# Mutational analysis of a minibinder against a Coprococcus substrate-binding protein

The surface covered by the binder centered on a β-sheet of the target, the branched-chain amino acid ABC transporter substrate-binding protein from Coprococcus. It offered a strand edge available for backbone hydrogen bonding and a hydrophobic patch bordered by charged side chains. The binder was a 63-residue miniprotein.

Target sequence: MSRKSKVYSKNATSMHTEDTIKEIGDDMELENNDDKFNIEKTDTIDGLAYEQDTSSLLLLLTDGMDWSDMNRHLLLLQDKLNTYIWYIDSGQYKEKYPNVKSVELRVSFLFEEPEICRKLLERAKQVFVDVFENVEMIVEHGTK

Starting binder sequence: MIEVEIYGYELLYKDNTLYYIDGDNITPVLRFPKDYEKKAKKRFREVVKVALKYMRENGLIKQ

The predicted pose of the binder on its target:
């Protein structure tokens, strides 16, 4: 069962001037999640985004763990992917977003994932294509 | 309009502006260039990336 985690809000009134905002888009470097142990929370959906104009849902899976223990890491990733598959297959997202027409599962790594992981993800991507009509998996490779 | 929830924190993108939502408090945090909306797929992905960056810079997510 997926549970949303709560963290304490701070600086909710932090100020951004509108003049500084127009400098967006310079930084295209992949910045994976900042919680390097988030992959250990295998029963949690890390994030989601919904675009109303296209009725598109994005599910974010973040992996900030280094690859020093490759076998354990791969098992965690597979368990977490199964949670995302269940979330999509069950239609749980429709409770809030009943009109979703497409889903993207975005897997974002902080540390460069090994080839065996990339091959595992290519097989997982094929499962999404075979099982779902409107689900696509995109991998953002790690850079550390 | 893009609704974002990451690690339990809620953001909203509307009218070229990204907002952070904390209950009844809605704080504008970034404004995107007006031409940005013409690139729908890039816009969606960039809004998500910008939301993550904002949360990290403001201590809403770890490191």
């Amino acid at each position: 069962m997926s549970r949303k985690s709560k963290v304490y809000s701070k600086n909710a009134t932090s100020m951004h001037t509108e003049d500084t905002i127009k400098e967006i888009g310079d930084d295209m470097e992949l910045e994976n999640n900042d919680d390097k142990f988030n992959i250990e929370k295998t029963d949690t959906i890390d994030g989601l985004a919904y675009e109303q104009d296209t009725s598109s849902l994005l599910l974010l899976l973040t992996d900030g763990m280094d690859w020093s223990d490759m076998n354990r890491h791969l098992l965690l990733l597979q368990d977490k992917l199964n949670t995302y598959i269940w979330y999509i297959d069950s239609g749980q997202y429709k409770e809030k977003y009943p009109n979703v027409k497409s889903v993207e599962l975005r897997v974002s790594f902080l540390f460069e994932e090994p080839e065996i992981c990339r091959k595992l993800l290519e097989r997982a991507k094929q499962v999404f294509v075979d099982v779902f009509e409107n689900v696509e998996m995109i991998v953002e490779h790690g850079t550390k | 309009m893009i609704e974002v929830e990451i690690y339990g924190y809620e953001l909203l993108y509307k009218d070229n502006t990204l907002y952070y939502i904390d209950g009844d408090n809605i704080t504008p945090v970034l404004r995107f260039p007006k031409d940005y909306e013409k690139k729908a797929k890039k816009r969606f992905r960039e809004v998500v990336k910008v939301a993550l960056k904002y949360m990290r810079e403001n201590g809403l997510i770890k490191q």

Structures and binding effects alike were computed, and should be read as plausible estimates rather than measurements.

In the starting design, binder Met1, Glu3, Glu5 and Tyr7 formed backbone hydrogen bonds with target Gln52, Tyr50, Leu48 and Asp46, respectively, extending the sheet. The binder's helix laid Phe44, Val48 and Leu52 over target Ala49, Leu58 and Leu60, while its Arg43, Arg45 and Lys49 paired with target Glu51, Glu104 and Glu140. All mutations were in the binder, and each variant was compared with its parent, the best design up to that point.

## 1. p.Tyr7Ile and p.Lys62Gln

Besides its backbone bond, binder Tyr7 rested against target Asn38 and Asp46 and hydrogen-bonded to target Thr62. Binder Lys62, also in a loop, touched target Asp35. The double mutation was predicted to diminish binding. The binder adopted a different pose, with its Ile7 against target Leu48 and its Gln62 lacking a stable partner. Loss of the polar anchoring around position 7 may have contributed, but the two effects could not be separated.

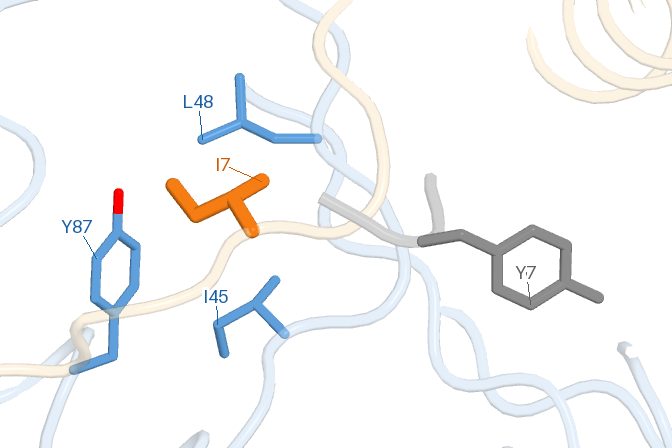
The p.Tyr7Ile site near target Ile45, Leu48 and Tyr87 (blue), with the old side chain gray, the new one orange and the parent superimposed on the new pose. Each close-up shows one of several predicted models, with close polar atoms joined by dashes; the text follows the consensus of the predictions, so the two can differ.

## 2. p.Arg43Leu

Arg43, on the binder's helix, formed a salt bridge with target Glu51. Its replacement was computed to be unfavorable. Leucine made no persistent contact and the pose shifted, suggesting that a positive charge was useful beside this acidic part of the target.

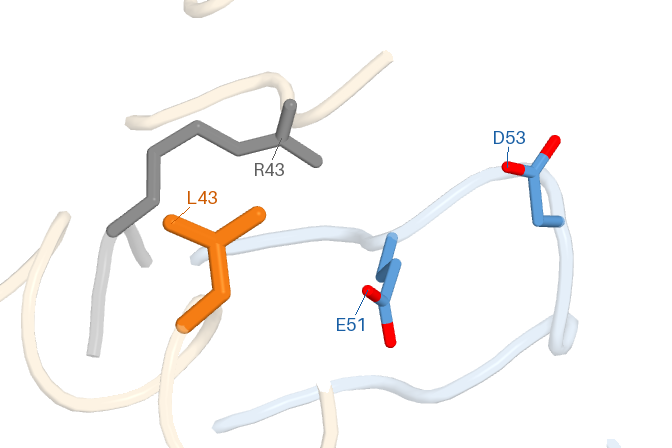
The p.Arg43Leu site with target Glu51 and Asp53.

## 3. p.Tyr7Gly and p.Tyr20Ile

Binder Tyr7 contacted target Asn38, Asp46 and Thr62, whereas Tyr20, in the binder's third strand, had no regular partner. Together the mutations were expected to enhance affinity, and both were carried forward. In a shifted pose, binder Gly7 only grazed target Asp46, and binder Ile20 stayed out of contact. A flexible glycine may have let the adjoining strand settle better, although the gain could also have come from position 20.

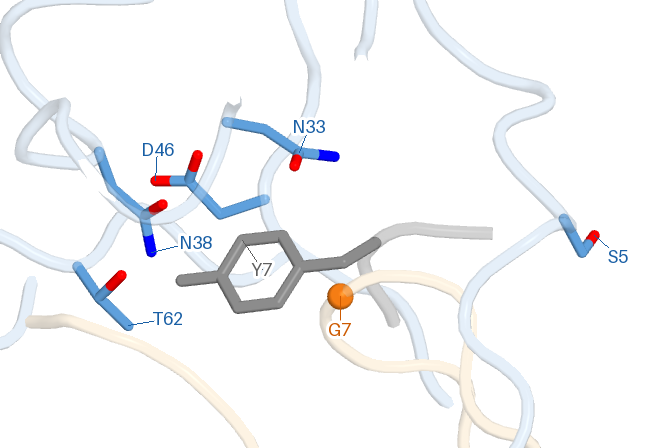
The p.Tyr7Gly site with target Asn38, Asp46 and Thr62.

## 4. p.Phe44Arg

Binder Phe44 lay across two target strands, touching Ala49, Tyr50 and Glu51 on one and Ser56, Leu57 and Leu58 on the other. Arginine here was expected to reduce affinity. It kept contact with target Glu51, Ser56 and Leu58 and formed salt bridges with target Glu51 and Glu104, but the binder's first strand lost contacts with target Ala49 and Tyr97. The new charge pairs apparently did not compensate for placing a long, charged side chain over a partly hydrophobic surface.

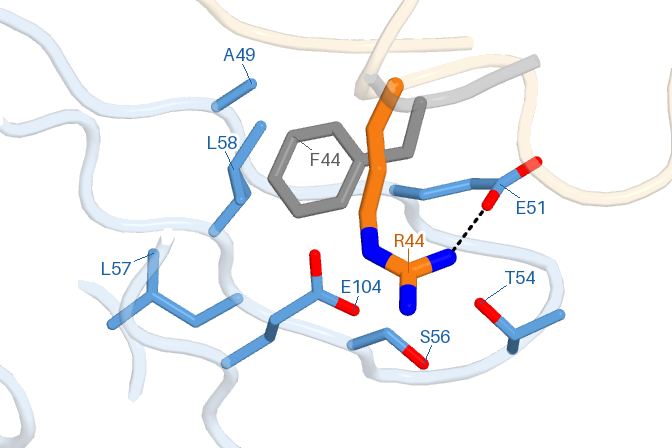
The p.Phe44Arg site with target Ala49, Glu51, Ser56, Leu58 and Glu104, the parent overlaid on the new pose.

## 5. p.Ala40Pro and p.Leu60Phe

Neither Ala40 in the binder's helix nor Leu60 in its C-terminal loop consistently touched the target. This pair was predicted to boost binding, and the variant became the parent. Binder Pro40 brushed target Thr54 and binder Phe60 found no lasting partner, while the shifted binder's tail loosened its hold on target Asp35 and Gly64. These contacts did not explain the gain; an effect on the binder's own shape, such as proline stiffening the early part of the helix, was one possibility.

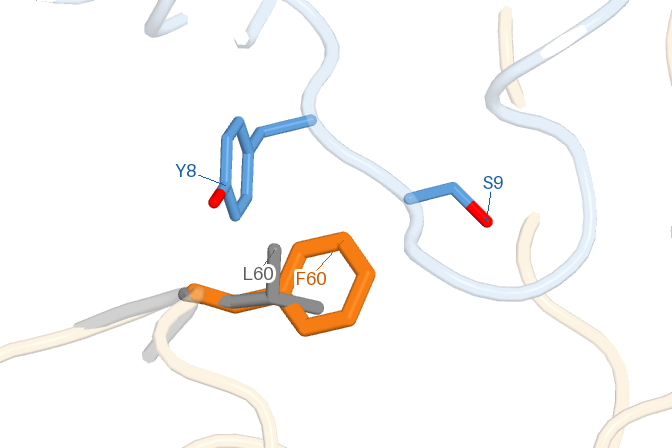
The p.Leu60Phe site with target Tyr8 and Ser9, the parent overlaid on the new pose.

## 6. p.Arg45Lys and p.Gln63Ile

Binder Arg45 formed salt bridges with target Glu104 and Glu136 while lying against the like-charged target Arg106. The binder's terminal Gln63 lightly touched target Phe37, Asn38, Gly64 and Leu110. The variant was computed to be unfavorable. Binder Lys45 retained the bridge to target Glu104 but not to Glu136, and binder Ile63 settled against target Gly64. Lysine may have been less able than the broad guanidinium group to span both carboxylates, though its effect was not isolated.

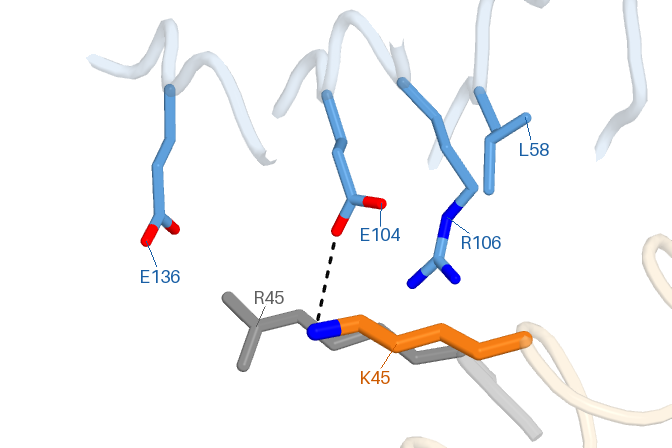
The p.Arg45Lys site with target Glu104, Arg106 and Glu136.

## 7. p.Ile21Asp and p.Asn58Tyr

Binder Ile21, in the third strand, and Asn58, in the helix, both lacked stable target contacts. Mutating them was predicted to diminish binding. Binder Tyr58 reached target Lys22 and Glu23, while binder Asp21 remained unengaged. The interface offered no clear explanation, but aspartate is a poor strand former and may have disturbed the binder's fold.

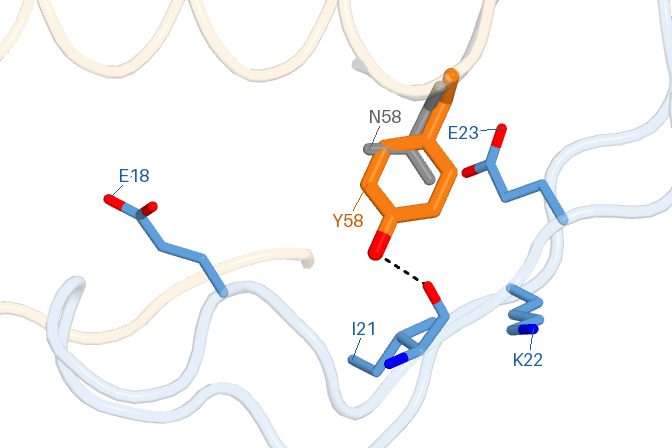
The p.Asn58Tyr site with target Glu18, Ile21, Lys22 and Glu23, the parent overlaid on the new pose.

## 8. p.Val4Ala and p.Val48Arg

Both binder valines faced the hydrophobic patch, Val4 meeting target Ala49 and Val48 meeting target Leu58. The combination was expected to reduce affinity sharply. The new residues kept those partners, and binder Arg48 gained a salt bridge with target Glu140. However, it also approached target Arg106, and binder Arg45 lost its bridge to target Glu104. Crowded positive charge and thinner hydrophobic packing were both plausible causes.

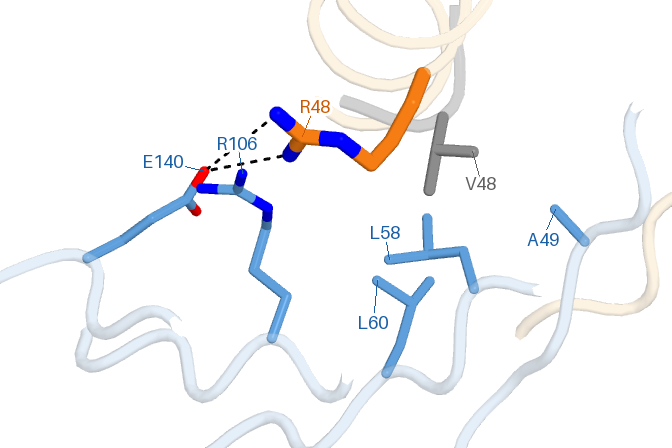
The p.Val48Arg site with target Leu58, Leu60, Arg106 and Glu140.

## 9. p.Pro28Ile and p.Phe44Arg

Pro28, in the binder's fourth strand, had no regular partner, whereas binder Phe44 spanned the target strands bearing Ala49 and Leu58. This variant was computed to be strongly unfavorable. Binder Ile28 made no lasting contact. Binder Arg44 paired with target Glu51 and touched target Leu58 but covered less of the sheet, and binder Glu3 lost its hydrogen bond to target Tyr97. Given variant 4, the arginine probably accounted for at least part of the decline.

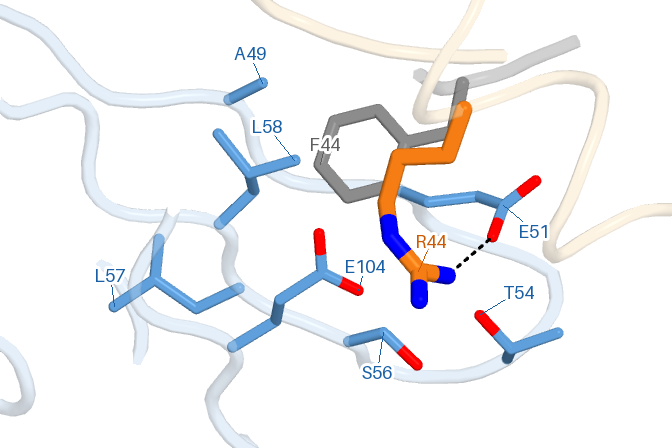
The p.Phe44Arg site with target Ala49, Glu51, Ser56 and Leu58.

## 10. p.Phe44Asn

The broad contact of binder Phe44 included target Ala49, Glu51, Ser56 and Leu58. With asparagine in its place, predicted binding was essentially unchanged, and the parent was retained. Binder Asn44 hydrogen-bonded to target Glu51. As the pose shifted, the first strand traded contacts: binder Ile2 replaced Val4 against target Ala49, for example. A small, neutral polar residue could apparently stand in for the ring, perhaps because the hydrogen bond and repacking offset the lost surface.

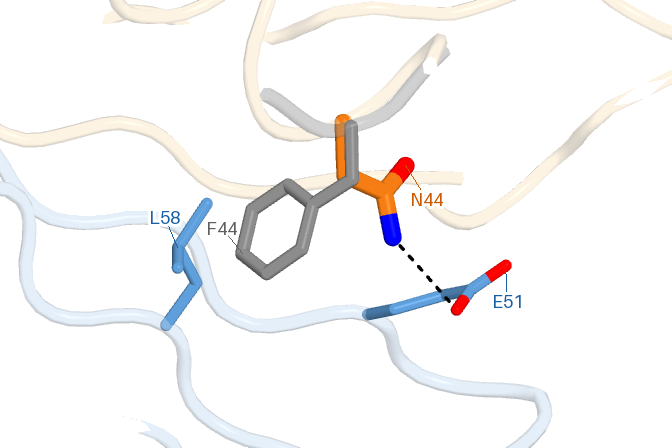
The p.Phe44Asn site with target Glu51 and Leu58, the parent overlaid on the new pose.

## 11. p.Phe44Lys and p.Gln63Leu

Binder Phe44 covered the face of the target sheet, while binder Gln63 only skimmed target Asn38 and nearby residues. The two mutations were predicted to diminish binding markedly. Binder Lys44 lay against target Ala49, Ser56 and Leu58, hydrogen-bonding to the serine, and binder Leu63 met target Asn38. The binder's first strand lost contacts with target Ala49, Leu60 and Tyr97. As with arginine, a positive charge at position 44 seemed poorly accommodated, although a contribution from position 63 could not be excluded.

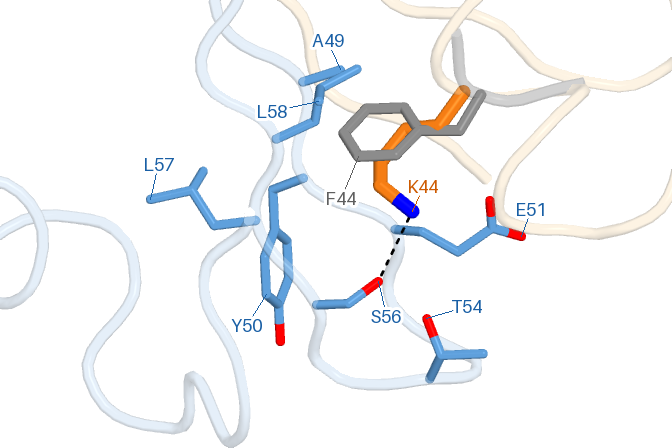
The p.Phe44Lys site with target Ala49, Glu51, Ser56 and Leu58, the parent overlaid on the new pose.

## 12. p.Met1Tyr

The binder's N-terminal Met1 leaned on target Gln52 and shared a backbone hydrogen bond with it. Tyrosine at this position was expected to reduce affinity. Both interactions survived in a shifted pose, so the contacts left the result unexplained.

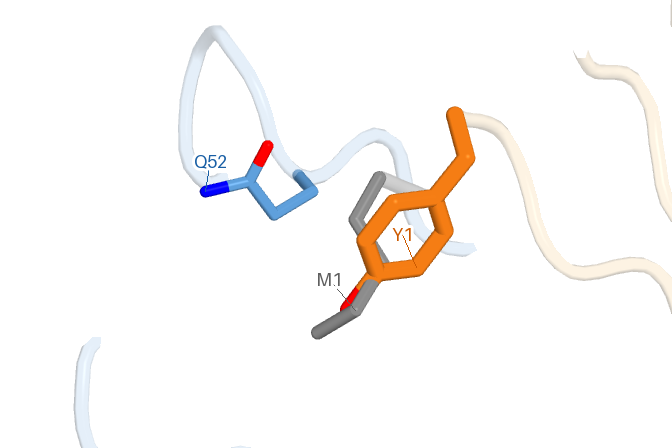
The p.Met1Tyr site with target Gln52.

## 13. p.Glu3Trp and p.Leu52Met

Binder Glu3 paired with the backbone of target Tyr50 and hydrogen-bonded to target Tyr97, and binder Leu52 touched target Leu60. Changing both was computed to be unfavorable. Binder Trp3 preserved the backbone pairing and lay against both tyrosines, but without the hydrogen bond to target Tyr97. Binder Met52 moved to target Asp46. Despite new polar contacts elsewhere, binder Met1, Val4 and Ile6 lost their packing, suggesting that the bulky indole may have unseated the strand, though neither mutation was tested alone.

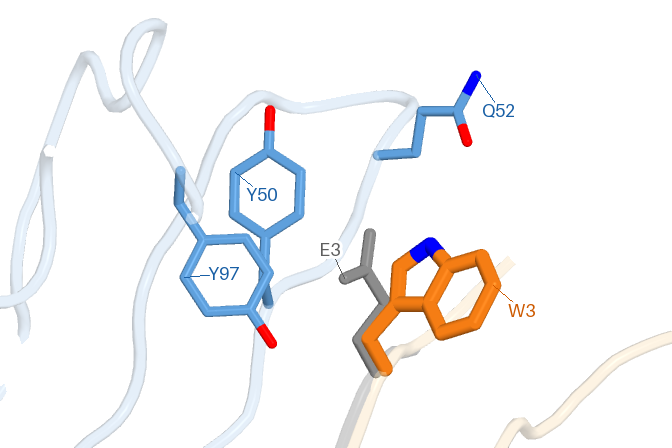
The p.Glu3Trp site with target Tyr50, Gln52 and Tyr97, the parent overlaid on the new pose.

## 14. p.Glu3Asp and p.Arg43Val

In the parent, binder Glu3 reached target Tyr97, and binder Arg43 formed salt bridges with target Glu51 and Asp53. The variant was predicted to diminish binding. Binder Asp3 kept only the backbone bond to target Tyr50, presumably being too short to reach further, and binder Val43 had no stable partner. The loss of the arginine's charge pairing echoed variant 2, although both mutations may have contributed.

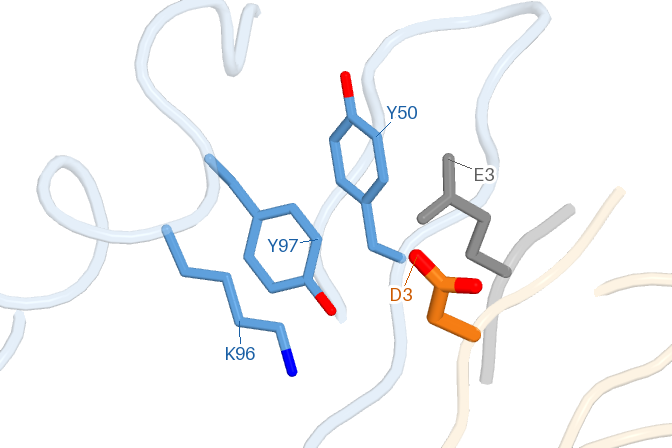
The p.Glu3Asp site with target Tyr50, Lys96 and Tyr97.

## 15. p.Val48Phe and p.Lys62Tyr

Binder Val48 sat against target Leu58, and binder Lys62 hydrogen-bonded to the backbone of target Asp34. Introducing the two aromatic residues was expected to reduce affinity. Binder Phe48 spread over target Ala49, Leu58 and Leu60, while binder Tyr62 engaged target Lys36, Phe37, Asn38 and Lys41. Binder Ile6 lost contact with target Leu60, so the added bulk may have displaced existing packing as the pose shifted.

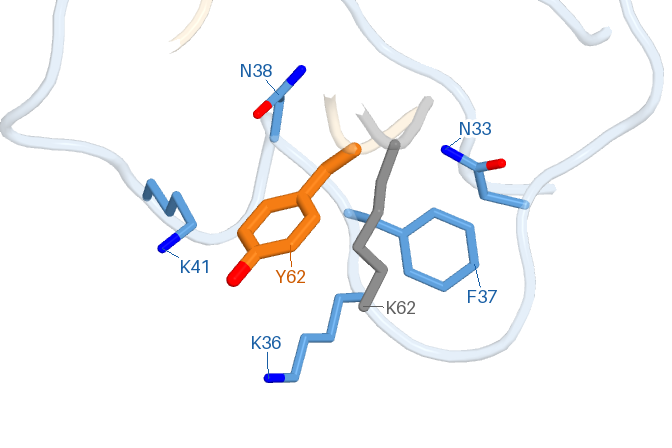
The p.Lys62Tyr site with target Lys36, Phe37, Asn38 and Lys41, the parent overlaid on the new pose.

## 16. p.Pro40Ser and p.Phe44Leu

Binder Pro40 made glancing contact with target Thr54, one helical turn from binder Phe44 on the target sheet. This combination was computed to be unfavorable. Binder Ser40 lightly touched target Glu51 and Thr54, and binder Leu44 kept the ring's partners except target Tyr50 and Leu57. Leucine offered neither the breadth of phenylalanine nor the hydrogen bond of asparagine, which may have mattered, as may the removal of the proline.

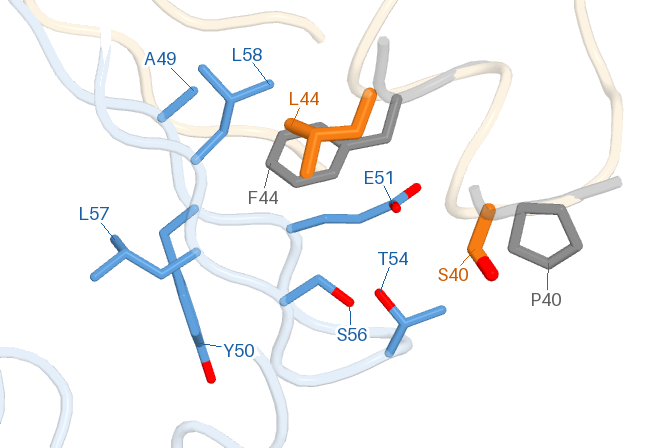
The p.Phe44Leu and p.Pro40Ser sites with target Ala49, Glu51, Thr54, Ser56 and Leu58.

## 17. p.Leu52Glu

Leu52, on the binder's helix, made a hydrophobic contact with target Leu60. Glutamate here was predicted to boost binding, and the mutation was kept. Binder Glu52 formed a salt bridge with target Arg106, which no longer lay close to binder Arg45. Elsewhere, binder Glu5 gained a bridge to target Lys96, while binder Gly7 lost a backbone bond to target Asp46. The benefit probably came from giving the target arginine a complementary charge and easing repulsion beside the hydrophobic patch.

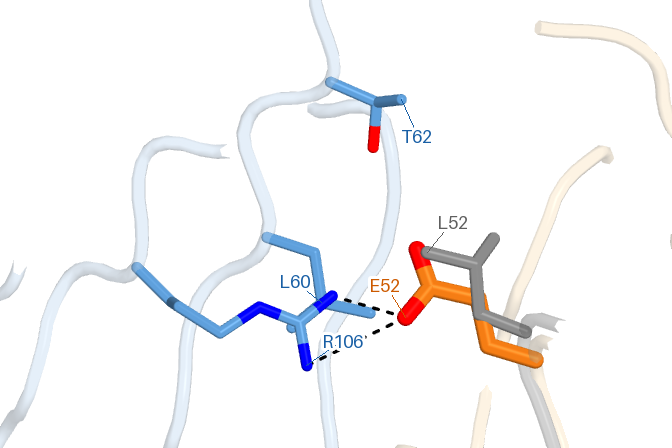
The p.Leu52Glu site with target Leu60, Thr62 and Arg106.

## Final design and interface preferences

Variant 17 was the best design overall and was predicted to bind far better than the starting design, with a confidently modelled interface. It carried p.Tyr7Gly, p.Tyr20Ile, p.Ala40Pro, p.Leu52Glu and p.Leu60Phe.

Final binder sequence: MIEVEIGGYELLYKDNTLYIIDGDNITPVLRFPKDYEKKPKKRFREVVKVAEKYMRENGFIKQ

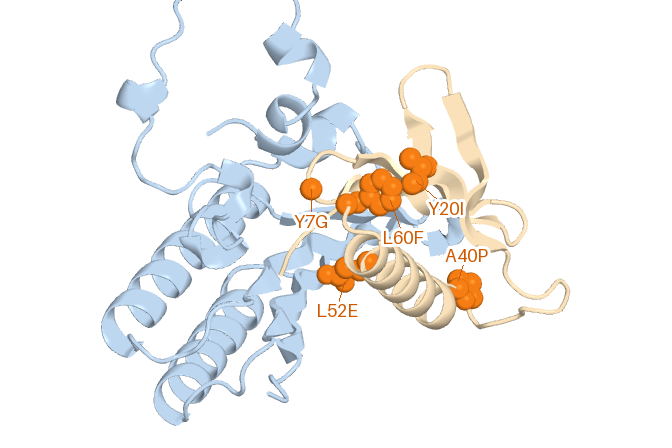
The final complex, with the target pale blue, the binder pale orange and side chains that differ from the start shown as orange spheres.

The predictions favored a binder whose residues 1, 3 and 5 paired with the target's strand edge. Glutamate suited positions 3 and 5, reaching target Tyr97 and Lys96, while binder Val4, Ile6, Phe44 and Val48 covered target Ala49, Leu58 and Leu60. Position 44 accepted phenylalanine or asparagine, but every variant with arginine or lysine there fared worse. A compact hydrophobic residue appeared preferable at position 48, although its replacements were tested only alongside other mutations.

Around this center, the predictions favored complementary charge: binder Arg43, Arg45 and Lys49 opposite target Glu51, Glu104 and Glu140, and binder Glu52 opposite target Arg106. Binder Gly7, Ile20, Pro40 and Phe60 arrived in pairs and made little direct contact, so their individual value remained uncertain. The computed outcomes argued against removing the charge at position 43, placing positive charge over the hydrophobic patch, and enlarging side chains merely to add contacts.